# Antibody Fv variants against a bacterial molybdate transport system regulatory protein

Target, the molybdate transport system regulatory protein: MNEKTKVTSYRVRGRCWIESADGTFLGGGRVRLLEAIAAHGSISAAARALHMSYRRAWELVEAINRCAPAPLVEKQPGGRGGGGAVLTGTGSRAIHDYRALERRHQAFLETETGRLAPAADPAPPSTPSDKEP

Starting Fv, with heavy chain (HC) and light chain (LC) each numbered sequentially: VH: EVQLQESGPSLVKPSQTLSLTCSVTGDSVTSSNRSWIRKFPGNKLEYMGYINPEGGAYYHPSLKSRISITRDTSKNQYYLQLNSVTTEDTATYYCASGMLAVWGAGTTVTVSS VL: DIVLTQSPATLSVTPGDSVSLSCRASQSTNAMLHWYQQKSHESPRLLIKYIDMLESGIPSRFSGSGSGTDFTLSINSVETEDFGMYFCQQFDGPKSTFGGGTKLEIK

Structure prediction before any mutation:
């Protein structure tokens, strides 16, 4: 009977990031950089993994460290043959805390999407061809 | 995909040097931290050390006097040397990458006369 | 070194049960606490990183929680493929350490 009812599927989208008086502290991209540094053991290796220039990766690390009372990334001293970069305890806590925040934010967005979704014919587009910045 | 494979002797005599090779495929040996871990009989795991992308080697303090981790970028391999072994060094030895997300299959080394 | 104490040493369960495995650290790990599974004749497999971040490809029945020095790996509705050893690990470069493990076994 309701053959002419148009159905449009909606999805609430959003991002979150943390700012300080000194600028942007953490967001998805910056936390991916911290994770890559932890995984790969140097800023240059992390930059390559993220397809990012070394200069930009270094600038982001410096900006992140400036926003915190203690550095999140520091040079790894000592060892045979050379040094690298490591996360500090502050850095590893920051990854954990941001990802937990992100999960809560995504859960909220899913709840709000459910509040917008009409009861409808099951033929709406799945996900529009949108790009997450 | 990154793959790691250990190779070396399965039997080493006490007081000798244990030498193991990890062959890396699907990635450059310089792209990430390259680690050695061992598992003793009784299921105890020990982190031994690693070599970083810049060639720096970092060792667990309990092993520092007898361990060496090196690499050969032209062969895409990295190495473990453990000097002056005793029967207490009998274990399965693993190579691993990054924050230990990728592991080799492991190679069992017995130290016995 | 940070000592990680896992309990219980062995946990016998029936498939379908929900279980929690404990890892206690001798001092704070600053969220660099990770969980691994090792089945017989296999290499360790990363399950959870940074206390509670599920690794890609790991079933959602696995979850992590905790803070400070007390950490928990939970398995909601254990499946037959889940039996094996579970290790917690704190990452601290060359001073990284593992817990003694918990054996999850049938029955």
């Amino acid at each position: 009977m309701n053959e002419k009812t148009k159905v449009t599927s909606y999805r609430v989208r959003g991002r979150c990031w943390i700012e300080s008086a000194d600028g942007t502290f953490l967001g998805g991209g910056r936390v991916r950089l911290l994770e890559a540094i932890a995984a790969h053991g140097s800023i240059s290796a992390a930059a390559r993994a993220l397809h990012m220039s070394y200069r930009r990766a270094w600038e982001l690390v410096e900006a992140i460290n400036r926003c915190a009372p203690a550095p999140l990334v520091e040079k790894q001293p000592g060892g045979r043959g050379g040094g690298g970069a490591v996360l500090t305890g502050t850095g590893s806590r920051a990854i954990h805390d941001y990802r937990a925040l992100e999960r809560r934010h995504q859960a909220f967005l899913e709840t709000e999407t459910g509040r917008l979704a009409p009861a409808a014919d099951p033929a709406p587009p799945s996900t529009p061809s949108d790009k997450e910045p | 995909e990154v793959q790691l494979q250990e190779s070396g002797p399965s039997l080493v005599k006490p007081s000798q040097t244990l030498s193991l090779t990890c062959s890396v495929t699907g990635d450059s040996v310089t792209s990430s931290n390259r680690s050695w871990i061992r598992k003793f009989p009784g299921n105890k795991l020990e982190y031994m050390g690693y070599i970083n992308p810049e060639g720096g080697a970092y060792y667990h303090p309990s092993l520092k006097s007898r361990i060496s981790i090196t690499r050969d970028t032209s062969k895409n391999q990295y190495y473990l040397q453990l000097n002056s072994v005793t029967t207490e060094d009998t274990a399965t030895y693993y190579c691993a990458s990054g924050m230990l997300a990728v592991w080799g299959a492991g190679t069992t080394v017995t130290v016995s006369s | 070194d940070i000592v990680l104490t896992q309990s219980p040493a062995t946990l016998s369960v029936t498939p379908g049960d929900s279980v929690s495995l404990s890892c206690r650290a001798s001092q704070s790990t600053n969220a660099m606490l990770h969980w691994y599974q090792q089945k017989s004749h296999e290499s360790p497999r990363l399950l959870i990183k940074y206390i509670d971040m599920l690794e890609s490809g790991i079933p959602s029945r696995f979850s992590g929680s905790g803070s400070g020095t007390d950490f928990t790996l939970s398995i909601n509705s254990v499946e037959t493929e889940d039996f094996g050893m579970y290790f917690c690990q704190q990452f601290d470069g060359p001073k990284s350490t593992f817990g003694g493990g918990t054996k999850l076994e049938i029955k």

All structures and binding effects described here were computed, and none was measured.

## CDR-H3 and the light-chain loops

Once HC M99L + LC N30E was introduced, the predicted interaction with the target strengthened. In CDR-L1, E30 kept the asparagine's contacts with target G89 and S92, and added a hydrogen bond to the G89 backbone and a salt bridge to R93. In CDR-H3, L99 touched target A38 but no longer A39, while HC S31 lost a backbone hydrogen bond to target H40. The new charge pair was a plausible source of the gain, although neither swap was tried alone. This variant became the incumbent.

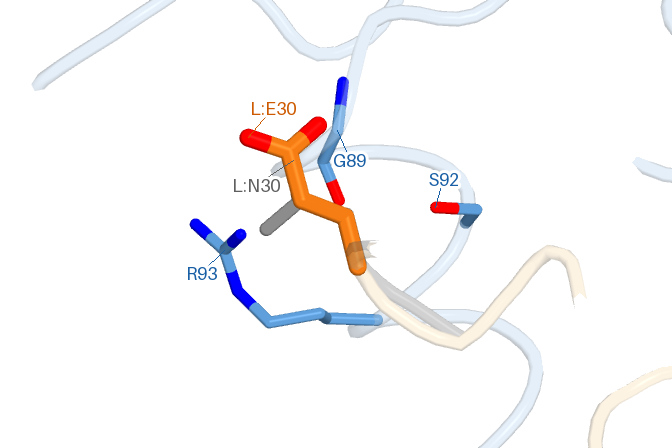
LC N30E beside target G89, S92 and R93, with the old side chain gray, the new one orange and target residues blue. In every panel, a dashed line is a polar contact in that particular model; a bond that most other predictions lack is treated as absent in the text.

HC G55P + LC D52T greatly weakened predicted binding, and no reliable complex emerged. LC D52 had hydrogen-bonded to target H96 and formed a salt bridge with R103, which neutral threonine could not reproduce. HC G55 had only grazed target R80, but proline may have strained CDR-H2.

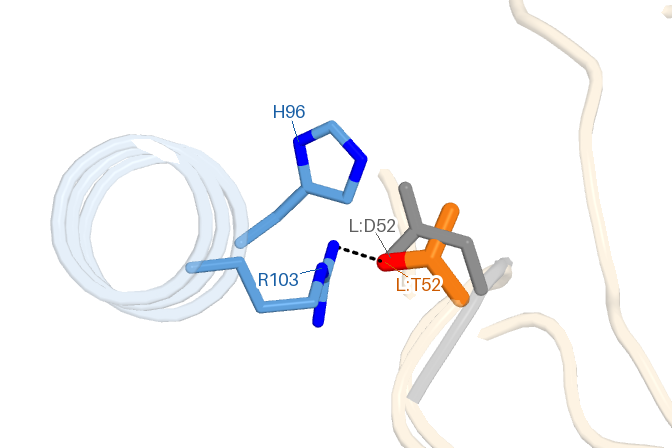
LC D52T with target H96 and R103.

The complex bearing LC M32H + LC M53E was likely far looser than the incumbent's, and its geometry was uncertain. The methionines had rested against target S92 and R99, respectively. Glutamate might have been expected to suit an arginine, but it may have been repelled by the neighbouring LC D52 or by target E35.

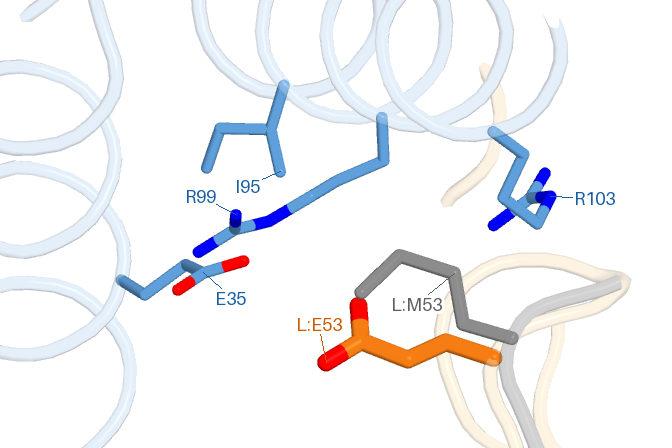
LC M53E with target E35, I95, R99 and R103.

With LC T29V + LC M53Q installed, the Fv was predicted to be a superior binder. Q53 lay against target R99 as methionine had, offering a polar group without glutamate's charge. Neither residue at LC 29 made steady contact, yet the rest of CDR-L1 adjusted: E30 gained packing on target R93, and A31 settled against target S92, taking over the backbone hydrogen bond from E30. Valine may thus have acted through loop shape. Both swaps were carried forward in the new incumbent.

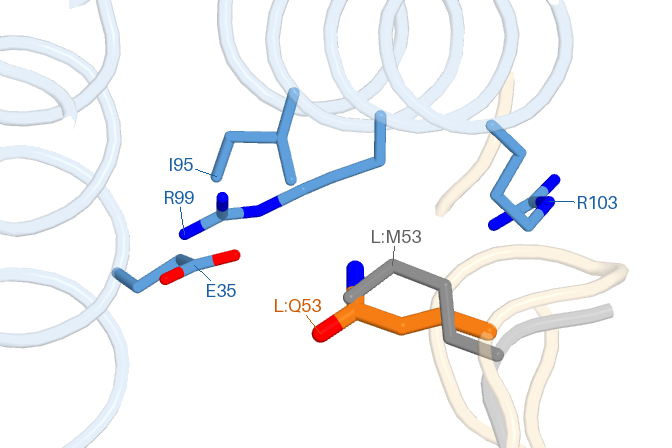
LC M53Q with target E35, I95, R99 and R103.

## The heavy chain at target H40 and the Q76 loop

Once HC N33D + HC Y50F was introduced, the modelled interaction weakened sharply, leaving no credible binding mode. Phenylalanine lacked the hydroxyl with which HC Y50 had bonded to target Q76. HC N33 had bonded to target H40 through its backbone, so any harm from aspartate probably came from placing a charge in the interface.

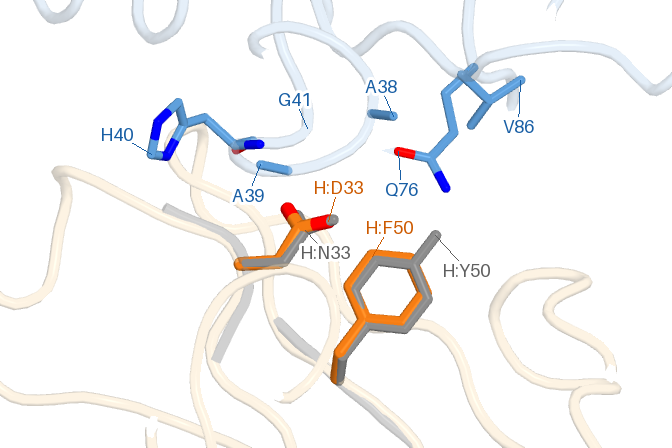
HC N33D + HC Y50F laid onto the incumbent's pose, with target A38–G41, Q76 and V86.

HC G56S + HC Y58K weakened predicted binding. In CDR-H2, Y58 had packed against target Q76 and hydrogen-bonded to the P77 backbone, whereas the flexible lysine only brushed Q76. HC S56 lost the glycine's marginal contact with target G79, and LC E30 no longer packed on target R93.

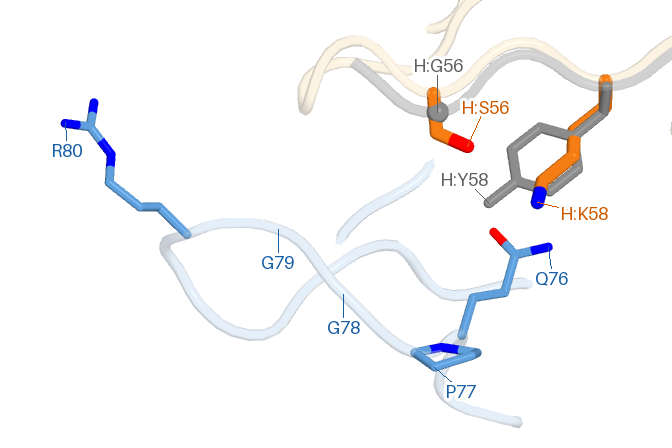
HC G56S + HC Y58K with target Q76–R80.

The complex bearing HC G56N + HC L99S was likely much looser than the incumbent's. HC N56 gained contacts, packing on target G78 and bonding to the backbones of G79 and G82, while HC S99 touched target A39 instead of A38. The added bonds may not have offset the loss of a hydrophobic side chain in CDR-H3, or of glycine's backbone freedom in CDR-H2.

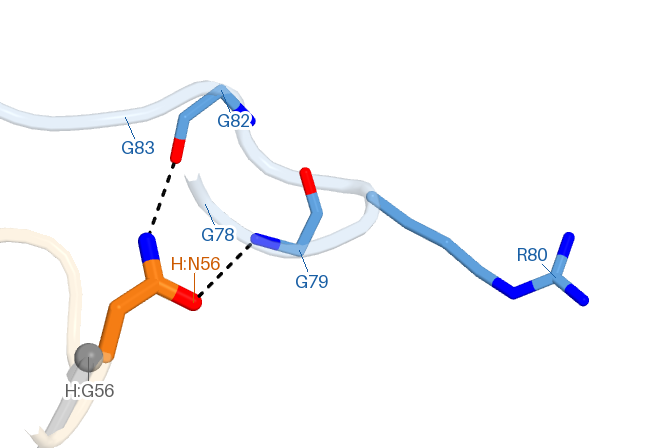
HC G56N with target G78, G79, R80, G82 and G83.

## The target's S92 helix and Q76 loop

With LC Y50I + LC I51T installed, the Fv was predicted to be a markedly inferior binder. In CDR-L2, isoleucine kept the tyrosine's contacts with target S92 and I95 but did not reach L87. Threonine still met target H96, though with less nonpolar surface. LC M32 gained a backbone hydrogen bond to target S92, which apparently did not compensate for the reduced packing.

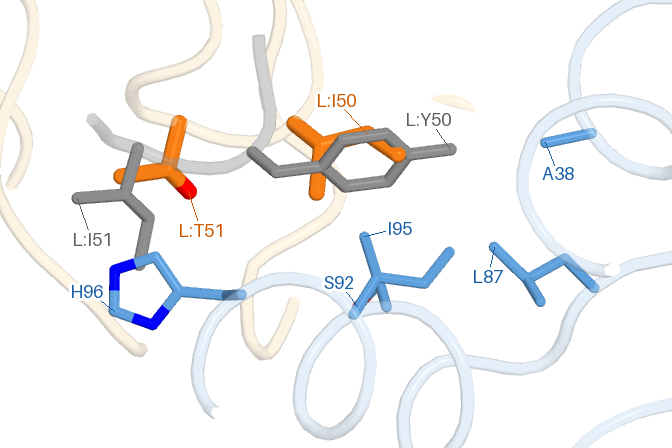
LC Y50I + LC I51T with target A38, L87, S92, I95 and H96.

Once HC S31P + HC Y58E was introduced, the computed interaction weakened greatly. HC P31 gained a backbone hydrogen bond to target H40 and packed on R48. HC E58 both touched and hydrogen-bonded to target Q76, but the bond to P77 disappeared, as did LC E30's packing on target R93. Contact with Q76 alone may have been a poor substitute for tyrosine's ring and reach, although proline could also have disturbed CDR-H1.

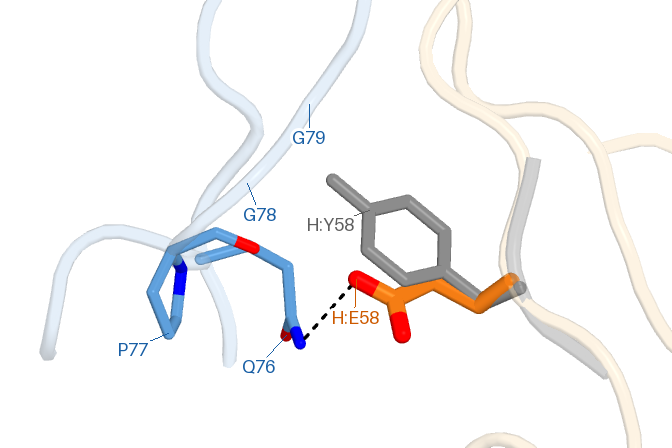
HC Y58E with target Q76–G79.

HC L99N + LC A31D severely weakened predicted binding, and the Fv could not be placed with confidence. LC A31 had nestled against target S92, R93 and H96, where aspartate was probably too large and polar despite the nearby arginine. Asparagine at HC 99, like serine before it, removed the hydrophobic partner of target A38.

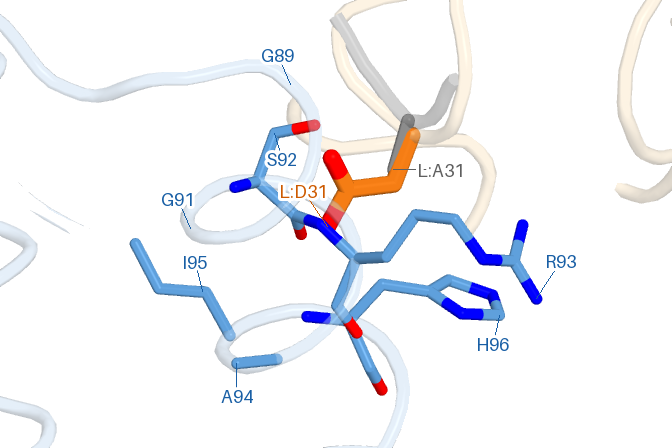
LC A31D laid onto the incumbent's pose, with target G89 and G91–H96.

## CDR-H1, CDR-H2 and their neighbours

The complex bearing HC T30I + HC Y58K was likely far looser than the incumbent's. Lysine again gave up the bond to target P77 and scarcely reached Q76. HC 30 only skimmed target R48 as either residue, so the contacts did not explain why this pairing fared worse than the earlier one containing Y58K.

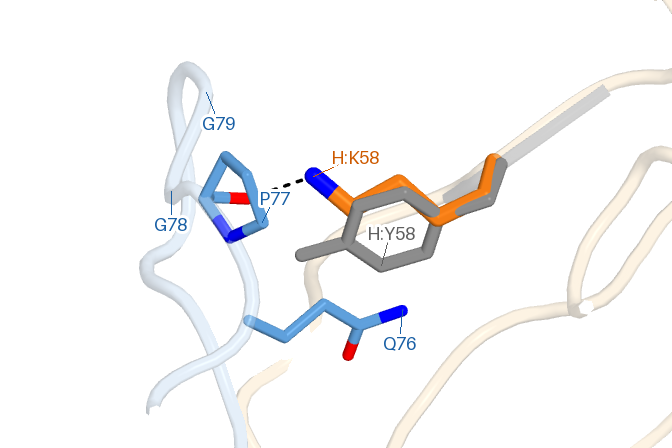
HC Y58K with target Q76–G79.

With HC E54L + HC Y58T installed, the Fv was predicted to be a much poorer binder. Leucine preserved packing on target G83 but could not make the glutamate's hydrogen bond to S44. The short threonine made little contact with target Q76 and none with P77, and HC N52 also lost its bond to Q76. CDR-H2 had thus shed several polar anchors at once.

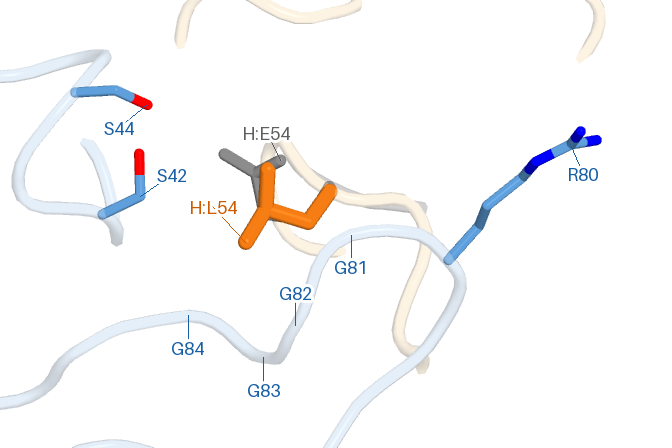
HC E54L with target S42, S44 and R80–G84.

Once HC N52H + HC L99M was introduced, the predicted interaction weakened drastically, and no dependable pose remained. Methionine at HC 99 had been accommodated in the starting design, so suspicion fell mainly on histidine. Its bulkier ring may not have fitted where HC N52 had hydrogen-bonded to target Q76.

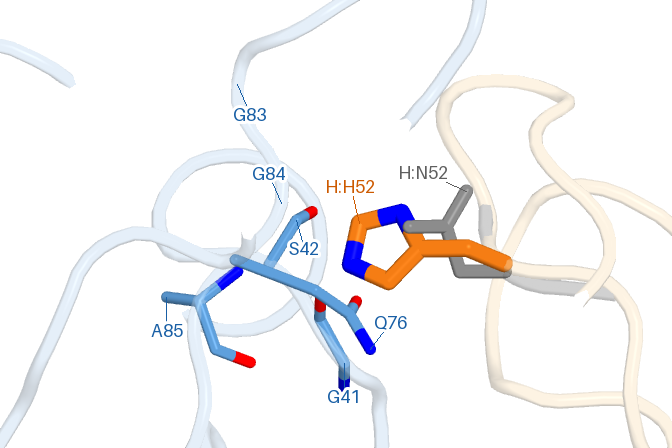
HC N52H laid onto the incumbent's pose, with target G41, S42, Q76 and G83–A85.

HC N33S + HC E54H strongly weakened modelled binding, again without a trustworthy complex. Histidine replaced the carboxylate that had bonded to target S44 next to G83. Serine could in principle have kept HC N33's backbone bond to target H40, but the asparagine side chain may have helped hold the loop in place. The two effects could not be separated.

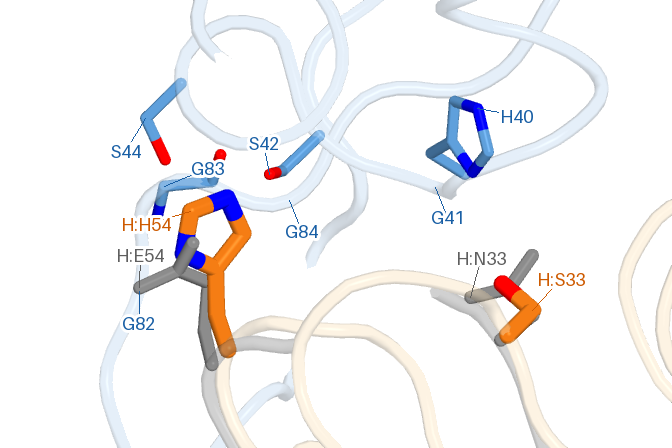
HC N33S + HC E54H laid onto the incumbent's pose, with target H40–S42, S44 and G82–G84.

The complex bearing HC S32T + LC M32H was likely about as tight as the incumbent's, and the incumbent was retained. Threonine kept a hydroxyl and all of the serine's contacts with target A39 and H40. Histidine kept the packing on target L87 and S92 and added hydrogen bonds to the L87 and T88 backbones, while HC N52 lost its bond to target Q76. This tolerance suggested that LC M53E had been the main liability in the earlier M32H variant, although the backgrounds differed.

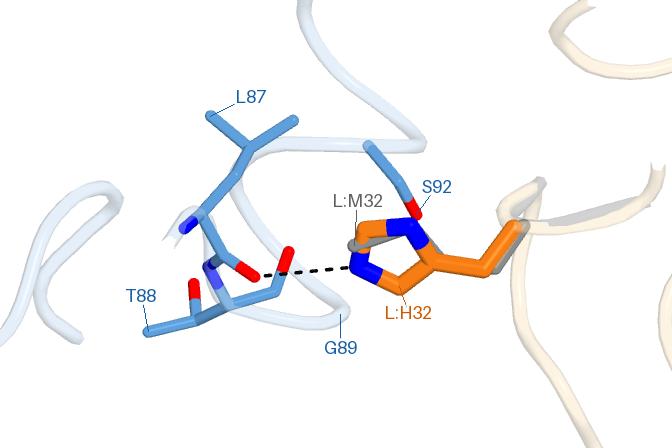
LC M32H with target L87, T88, G89 and S92.

With HC S31R + HC G98S installed, the Fv was predicted to be an inferior binder. HC R31 gained a backbone hydrogen bond to target H40 but brought a positive charge close to target R48, a probable source of repulsion. HC S98 made only glancing contact with target A39 and H40.

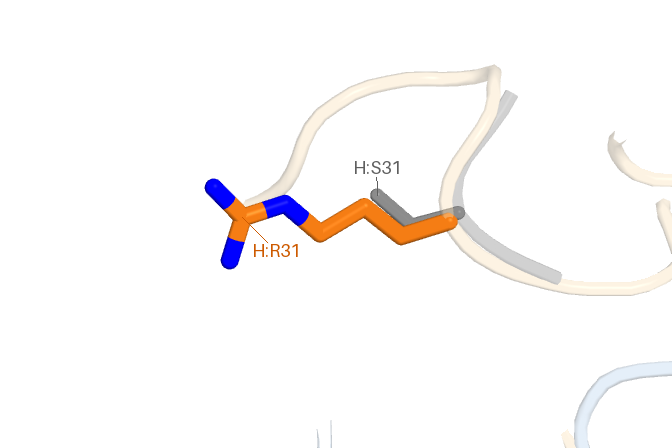
HC S31R, with no target residue near enough to be drawn.

## The interface as a whole

The best design carried HC M99L + LC T29V + LC N30E + LC M53Q. It had a confidently modelled interface and was predicted to bind far better than the starting Fv.

Its sequence: VH: EVQLQESGPSLVKPSQTLSLTCSVTGDSVTSSNRSWIRKFPGNKLEYMGYINPEGGAYYHPSLKSRISITRDTSKNQYYLQLNSVTTEDTATYYCASGLLAVWGAGTTVTVSS VL: DIVLTQSPATLSVTPGDSVSLSCRASQSVEAMLHWYQQKSHESPRLLIKYIDQLESGIPSRFSGSGSGTDFTLSINSVETEDFGMYFCQQFDGPKSTFGGGTKLEIK

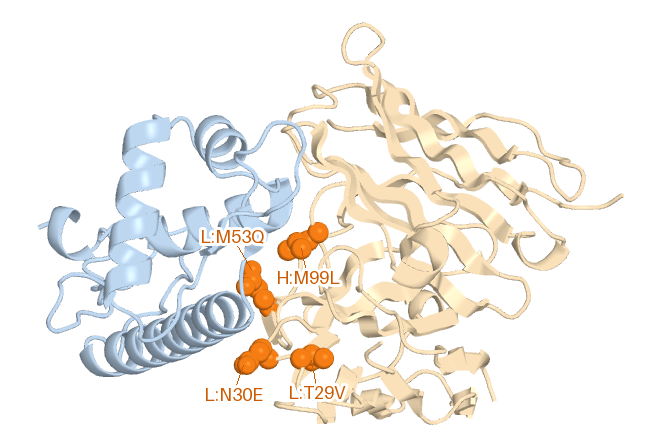
The whole final complex, with the target pale blue, the binder pale orange and side chains that differ from the start as orange spheres.

Because swaps came in pairs, preferences at single positions remained inferences. Along the target helix from G89 to R103, the predictions favored acids at LC 30 and LC 52, facing R93 and R103, and neutral glutamine at LC 53 against R99. They also favored a small alanine at LC 31, tyrosine at LC 50 across target L87, S92 and I95, and isoleucine at LC 51 against target H96. LC 32 accepted methionine or histidine.

On the heavy chain, they favored a small hydroxyl side chain at HC 32, asparagine at HC 33 and proline at HC 53 around target H40, with a hydrophobic residue at HC 99 against target A38. HC Y50, N52 and Y58 held target Q76, and HC E54 bonded to target S44.

The predictions argued against replacing HC Y58 or the CDR-H2 glycines, making HC 99 polar, putting an acid at LC 31 or LC 53, or bringing a positive charge near target R48. New hydrogen bonds did not improve predicted binding when established contacts were given up in exchange.